Client: Which surface of the target, a DUF5615 domain-containing protein, does this nanobody cover?

Target sequence: MKFLIDECLSPDLAKLARERGYPESSHVRWLGLAGAKDHVVTRRAVDDGYVLVTHNTADFRELYGREEVHVGLVAFNTAPGLMSLDFQLRLFLLALSELGGEEAWNEVLEITVNAGRVVTIDRFDLPE

Starting nanobody: QVQLVETGGGLVQPGGSLRLSCTASGFSFSRRAMNWVRQAPGKGLEWLSGIRASGSKTYYVDSVKGRFTISRDNAKNTLYLQMNSLQPDDTAVYFCARAIIFGPGASESRAYWGQGTQVTVSS

Folding the sequences together gives this model.
Amino acid sequence: MKFLIDECLSPDLAKLARERGYPESSHVRWLGLAGAKDHVVTRRAVDDGYVLVTHNTADFRELYGREEVHVGLVAFNTAPGLMSLDFQLRLFLLALSELGGEEAWNEVLEITVNAGRVVTIDRFDLPE
Amino acid sequence: QVQLVETGGGLVQPGGSLRLSCTASGFSFSRRAMNWVRQAPGKGLEWLSGIRASGSKTYYVDSVKGRFTISRDNAKNTLYLQMNSLQPDDTAVYFCARAIIFGPGASESRAYWGQGTQVTVSS
Repeated sequence: MKFLIDECLSPDLAKLARERGYPESSHVRWLGLAGAKDHVVTRRAVDDGYVLVTHNTADFRELYGREEVHVGLVAFNTAPGLMSLDFQLRLFLLALSELGGEEAWNEVLEITVNAGRVVTIDRFDLPE
Repeated sequence: QVQLVETGGGLVQPGGSLRLSCTASGFSFSRRAMNWVRQAPGKGLEWLSGIRASGSKTYYVDSVKGRFTISRDNAKNTLYLQMNSLQPDDTAVYFCARAIIFGPGASESRAYWGQGTQVTVSS
């Protein structure tokens, strides 16, 4: 299993993934995809077998709904102002725990944190 | 409107078995992973088990592994929990859950949980 961290999230998530036993994990900037449109990022993640990790949930949910086969999408939805580096690392550690070291083919793992700090972990299939 | 309705609870003796059911409506059940959680008297919520949307993979907390079995029938929009070797410590209200929820006020979020079914294990 390997992760691709979207540009909206810190490259430190990719470093953490490598430390946790996922040495092929990367960040969009490390692959020369800085500023790339979401469909380009999606194509790279799907074709190269990356689990994509993003904070831009709505756009990537739409794109992954069109992919016949993929190895997973991890999406973070947070209330405004919560996405400090420390919080990104905590959410990613939670995501790693939920995945249990295995790719979830055609599955979305969505972690939502509201302003009251209620955490919702939702797993569902795309495409439907 | 999302509805989850748990049934099959009751009173059993230690070592007994029960099968819980949860009927879902108001969302695409076959597209969602589902979970069982419980709440013992005076205690917080405890996640017990989860199952992938397709049913292809199941997950358990260590305390119930080998005793409890989660399953689903997507044609009937129904989630199941087979509970064997029940002990007094398993006494709780059991809920099926569309998502794992924790944090302040989480227990009040009925959009993701049913009303629960009581399981009592007593001699």

Consultant: It lies along a strand near the target's C-terminus and reaches the neighbouring loops, a surface with several acidic side chains. All structures and outcomes here come from comparing computed predictions, not from measurements. Numbering is sequential along each chain and follows no antibody scheme.

Client: Take each nanobody substitution against the working design, the best so far. What does phenylalanine in place of Ile100 do?

Consultant: Predicted affinity decreases sharply. Ile100, in CDR3, forms a backbone hydrogen bond with target Ile121, and the variant has no reliable placement on the target. Phenylalanine has the same backbone groups, so its ring may be what disturbs the pairing.

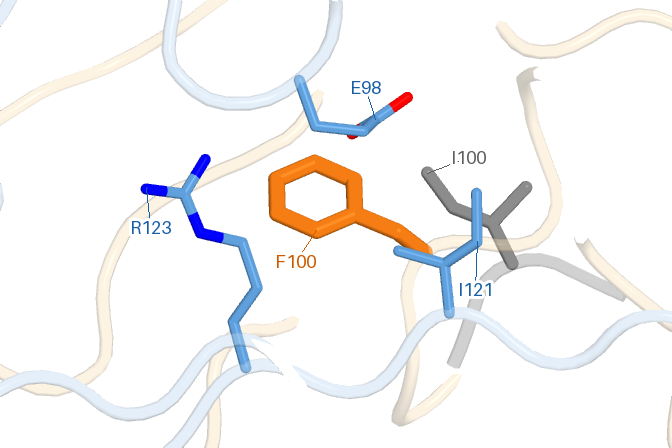
Phenylalanine in place of Ile100, overlaid on the earlier pose, with the old side chain gray, the new one orange and target Glu98, Ile121 and Arg123 blue. Only one of the repeated predictions is pictured each time, with dashes for its possible hydrogen bonds; the text counts only contacts that most of the models share.

Client: And glycine in place of Arg52, with serine in place of Ala106?

Consultant: The pair ranks far worse. Arg52, in CDR2, makes a salt bridge with target Glu107 and a hydrogen bond to the backbone of target Trp105, while Ala106 in CDR3 only grazes target Val118. No dependable complex emerges. Losing arginine seems the likelier cause, but this step cannot separate the two.

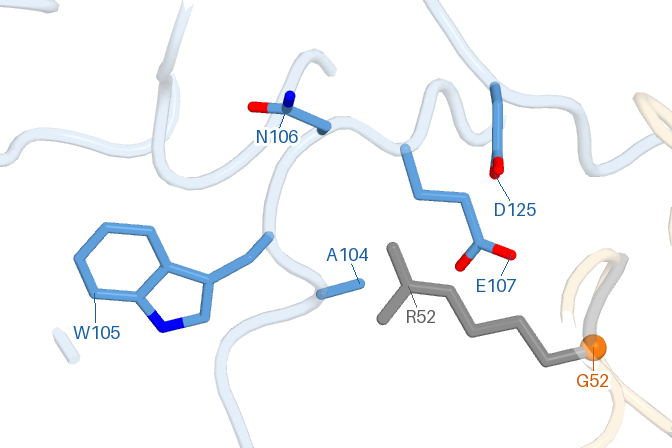
Glycine in place of Arg52, overlaid on the earlier pose near target Trp105, Glu107 and Asp125.

Client: What about phenylalanine in place of Ala99?

Consultant: It underperforms badly in silico. Ala99, in CDR3, rests against target Asp122. The variant's position is too uncertain to show what the ring does, so the contacts leave this loss unexplained.

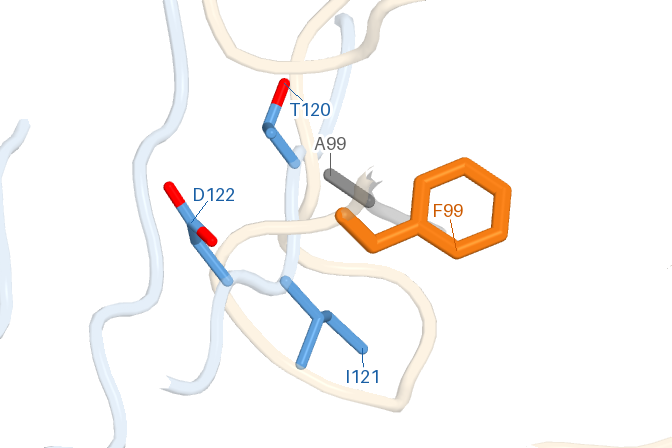
Phenylalanine in place of Ala99, overlaid on the earlier pose beside target Thr120, Ile121 and Asp122.

Client: How does isoleucine in place of Arg52 fare?

Consultant: It ranks far worse, with no convincing docked arrangement. A short hydrocarbon side chain can supply neither the charge for target Glu107 nor the hydrogen bond to target Trp105, which probably accounts for the drop.

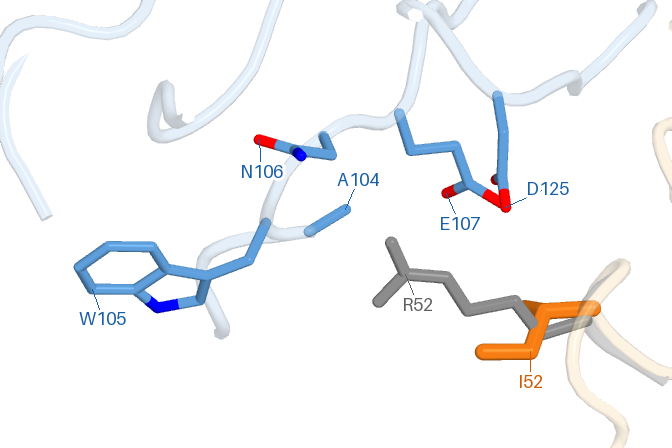
Isoleucine in place of Arg52, overlaid on the earlier pose near target Trp105, Glu107 and Asp125.

Client: Tyrosine in place of Arg32, together with asparagine in place of Ser54?

Consultant: Predicted affinity increases, and both enter the working design. In CDR1, Tyr32 still lies against target Phe124 but gives up arginine's salt bridge to target Asp122, which binder Arg98 takes over. Binder Phe102 also gains contact with target Leu94. Asn54, in CDR2, brushes target Asp125, where serine had no steady partner. An aromatic neighbour may suit Phe124, though neither substitution can be credited alone.

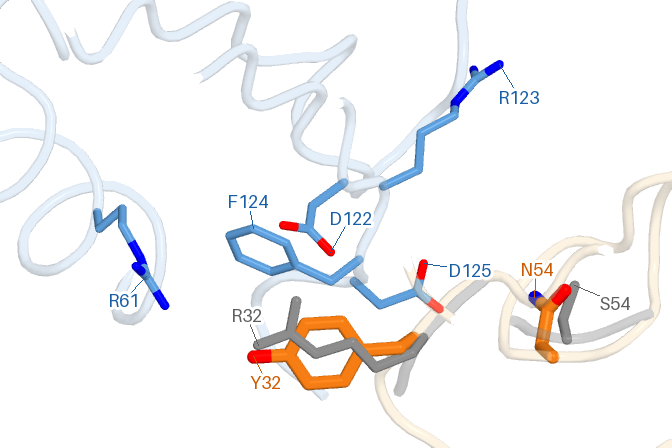
Tyrosine in place of Arg32 and asparagine in place of Ser54, with target Asp122, Phe124 and Asp125.

Client: What happens with phenylalanine in place of Tyr59?

Consultant: It ranks worse, so tyrosine stays. Either ring at this CDR2 position only skims target Arg123, and the contacts do not reveal why the hydroxyl matters.

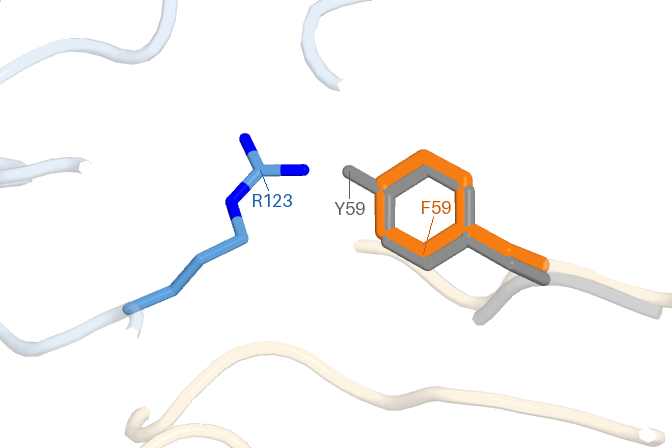
Phenylalanine in place of Tyr59, beside target Arg123.

Client: And histidine in place of Tyr32, plus proline in place of Ala111?

Consultant: Predicted affinity is essentially unchanged, and neither is kept. Histidine sits against target Phe124 as tyrosine does, suggesting that either ring can serve. Position 111, in CDR3, has no consistent target contact before or after.

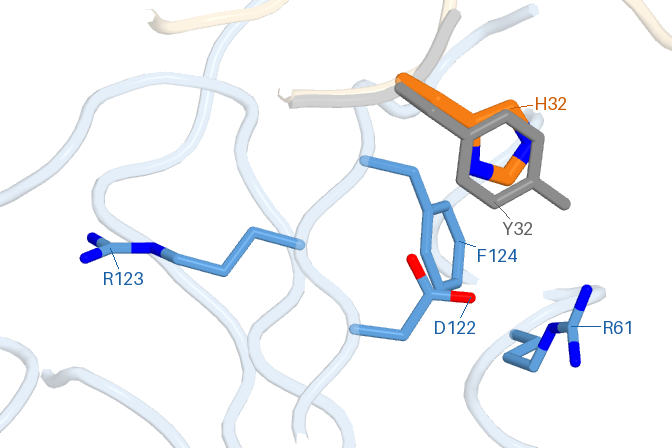
Histidine in place of Tyr32, with target Arg61, Asp122, Arg123 and Phe124.

Client: What does aspartate in place of Ala33 do?

Consultant: Predicted affinity decreases steeply. Ala33, in CDR1, nestles against target Arg123 and pairs with its backbone, whereas the variant cannot be placed with confidence. Aspartate might seem a good partner for that arginine, but target Glu107 is also close and may repel it.

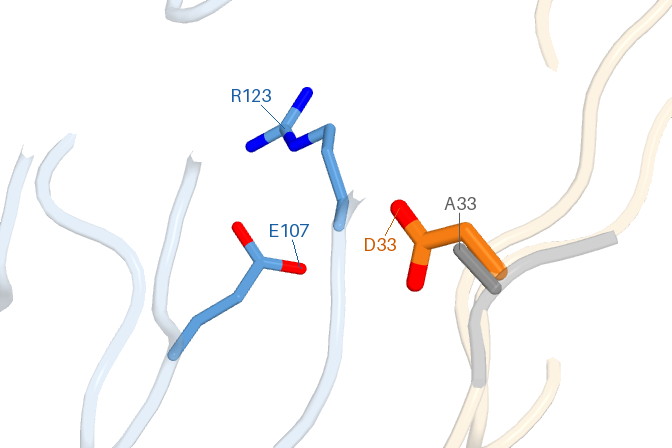
Aspartate in place of Ala33, near target Glu107 and Arg123.

Client: How about threonine in place of Arg98?

Consultant: This step ranks far worse and yields no trustworthy complex. Arg98, in CDR3, supplies the salt bridge to target Asp122. Threonine is short and neutral, so it presumably leaves that acid without a charged partner.

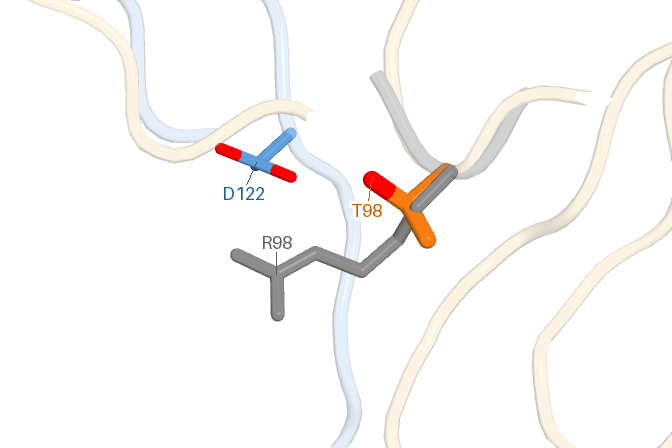
Threonine in place of Arg98, overlaid on the earlier pose beside target Asp122.

Client: Lysine in place of Ser28, along with histidine in place of Ala53?

Consultant: Together they underperform severely in silico. Ser28, in CDR1, hydrogen-bonds to target Glu128, and Ala53, in CDR2, lightly touches target Asp125. The variant has no settled pose. A lost hydrogen bond or crowding by histidine could each be responsible.

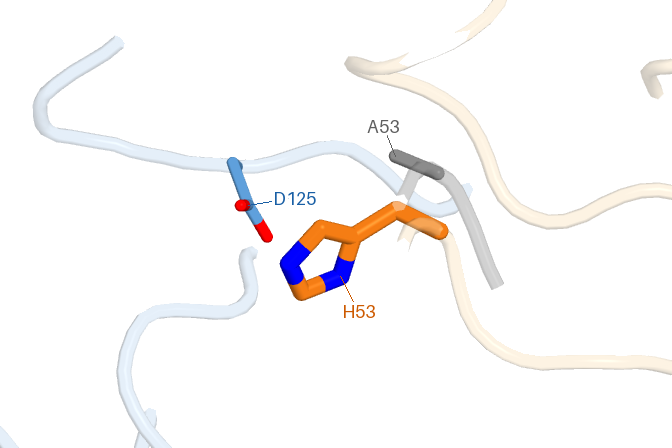
Histidine in place of Ala53, beside target Asp125.

Client: What about tryptophan in place of Ile100?

Consultant: It ranks far worse. The backbone bond to target Ile121 can no longer be assessed, because the whole placement is uncertain. Taken with the phenylalanine result, this suggests that aromatic bulk fits poorly here.

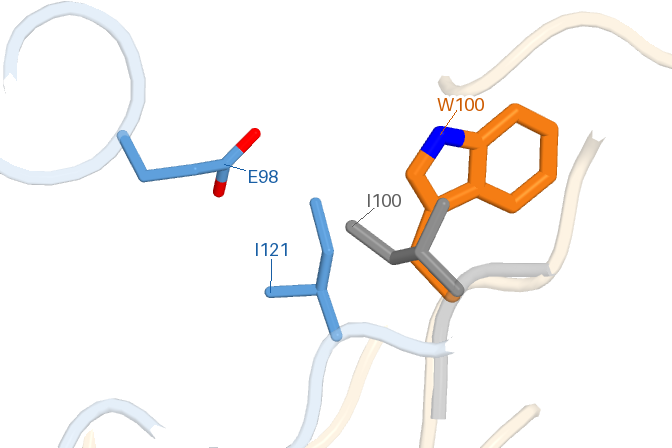
Tryptophan in place of Ile100, near target Glu98 and Ile121.

Client: And arginine in place of Ala33?

Consultant: It outperforms the working design in silico and is carried forward. Arg33 keeps the backbone bond and packing with target Arg123 and adds a salt bridge to target Glu107. That attraction apparently outweighs having two arginines close together, a reading that also fits aspartate's poor showing.

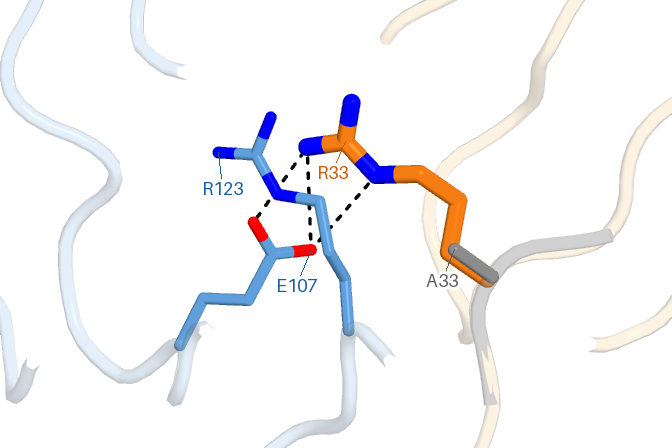
Arginine in place of Ala33, near target Glu107 and Arg123.

Client: What follows from lysine in place of Arg33, with threonine in place of Ile100?

Consultant: A large decrease in predicted affinity. The original residues pair with the backbones of target Arg123 and Ile121, and no credible arrangement is found once both change. Lysine keeps the charge but lacks arginine's broad hydrogen-bonding tip, while threonine keeps isoleucine's branching but is smaller and polar. Either could matter.

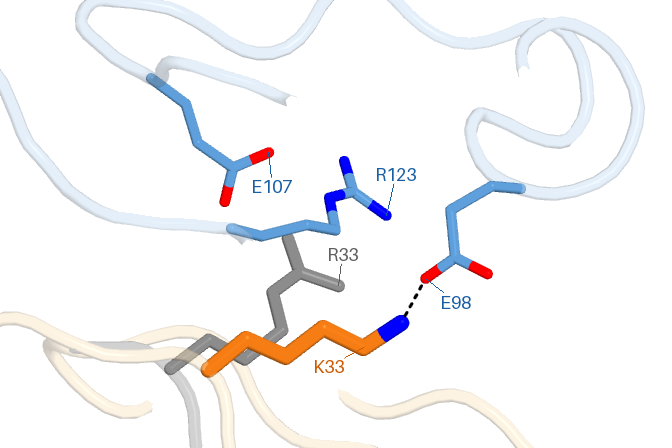
Lysine in place of Arg33, with target Glu98, Glu107 and Arg123.

Client: How does tyrosine in place of Ala99 fare?

Consultant: It ranks better and joins the working design. Alanine by now only grazes target Thr120, Ile121 and Asp122, whereas tyrosine presses against Asp122. Binder Ile100 gains packing with target Ile121, and binder Ile101 with target Val118 and Thr120, so CDR3 seems to sit more snugly. Ring size alone therefore cannot explain phenylalanine's earlier loss. The difference could lie in the hydroxyl or in the substitutions adopted since.

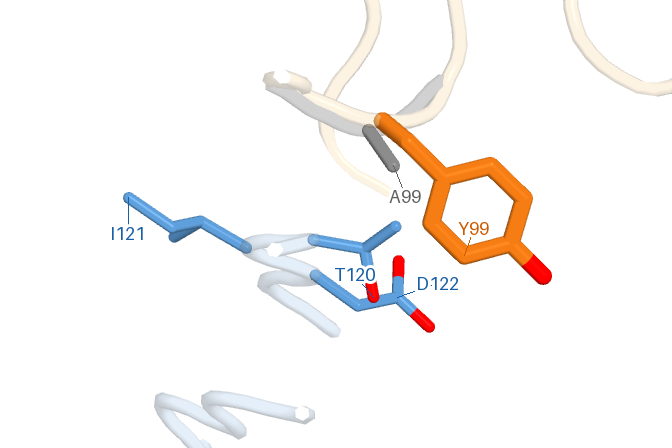
Tyrosine in place of Ala99, beside target Thr120, Ile121 and Asp122.

Client: Alanine in place of Ser28, with tryptophan in place of Phe102?

Consultant: Predicted affinity decreases greatly. Position 28 now has no steady target contact with either residue. Trp102, in CDR3, keeps the backbone bond to target Val119, but its packing shifts from that valine to target Ile121. Binder Ile101 loses target Val118, and binder Arg31 loses target Phe124. Arg31 also escapes the like charge of target Arg61, and binder Tyr99 gains target Thr120, evidently without compensating. The larger ring may unsettle the interface, though its effect is not isolated.

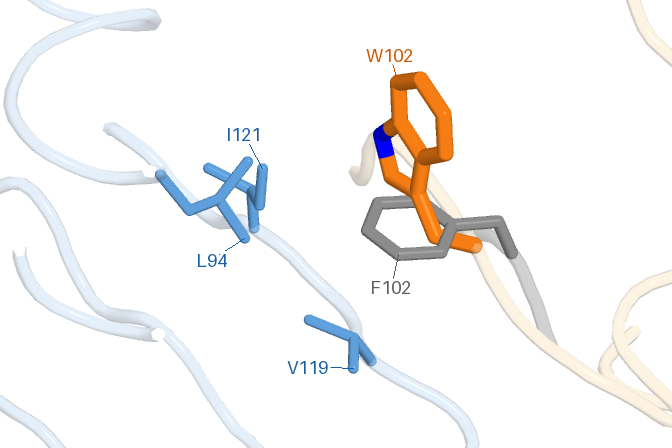
Tryptophan in place of Phe102, with target Leu94, Val119 and Ile121.

Client: And glutamine in place of Arg52?

Consultant: It underperforms by a wide margin in silico. Arg52 at this stage forms salt bridges with target Glu107 and Asp125 and bonds to the backbone of target Trp105. Glutamine merely brushes Glu107, and binder Ile101 loses its packing with target Val118. Polarity without arginine's charge and reach appears insufficient.

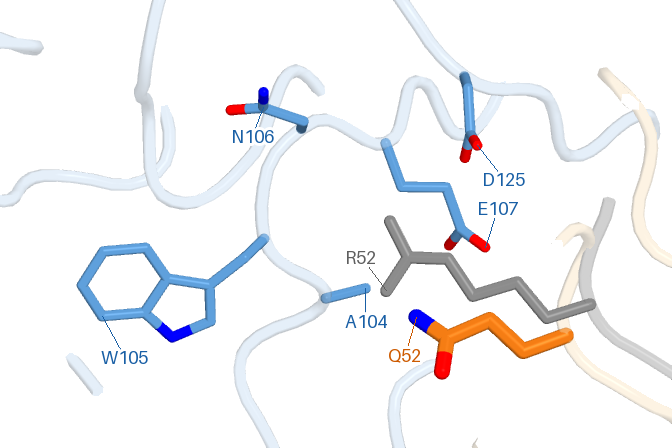
Glutamine in place of Arg52, near target Trp105, Glu107 and Asp125.

Client: Which design comes out best overall?

Consultant: The one with tyrosine in place of Arg32, arginine in place of Ala33, asparagine in place of Ser54 and tyrosine in place of Ala99. It ranks far better than the start, and its predicted interface is moderately confident.

Its sequence is: QVQLVETGGGLVQPGGSLRLSCTASGFSFSRYRMNWVRQAPGKGLEWLSGIRANGSKTYYVDSVKGRFTISRDNAKNTLYLQMNSLQPDDTAVYFCARYIIFGPGASESRAYWGQGTQVTVSS

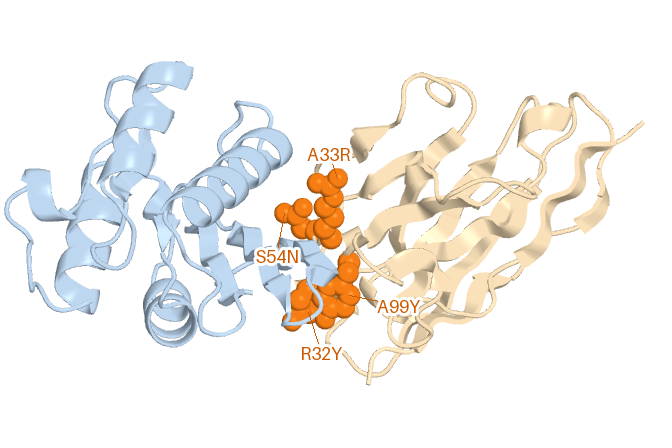
The whole final complex, with the target pale blue, the binder pale orange and side chains that differ from the start as orange spheres.

Client: So what does this target want from a binder?

Consultant: The predictions favor backbone pairing along its strand, with binder positions 102, 100, 33 and 31 meeting target Val119, Ile121, Arg123 and Asp125 respectively. Around those bonds they favor close packing by binder Ile100, Ile101 and Phe102, a ring at binder position 32 against target Phe124, and binder Tyr99 against target Asp122.

They also favor long, positive side chains facing the target's acids: binder Arg52 for Glu107 and Asp125, and binder Arg98 for Asp122. Binder Lys57 pairs with target Glu102 but is never varied. Arginine is preferred at binder position 33 too, although its salt bridge to target Glu107 does not persist in the final model.

In the binder, they disfavor neutral replacements for Arg52 or Arg98, aspartate at 33, aromatic bulk at 100 and removing the hydroxyl of Tyr59. Tryptophan at 102 and histidine at 53 also call for caution, though each appears only alongside another substitution.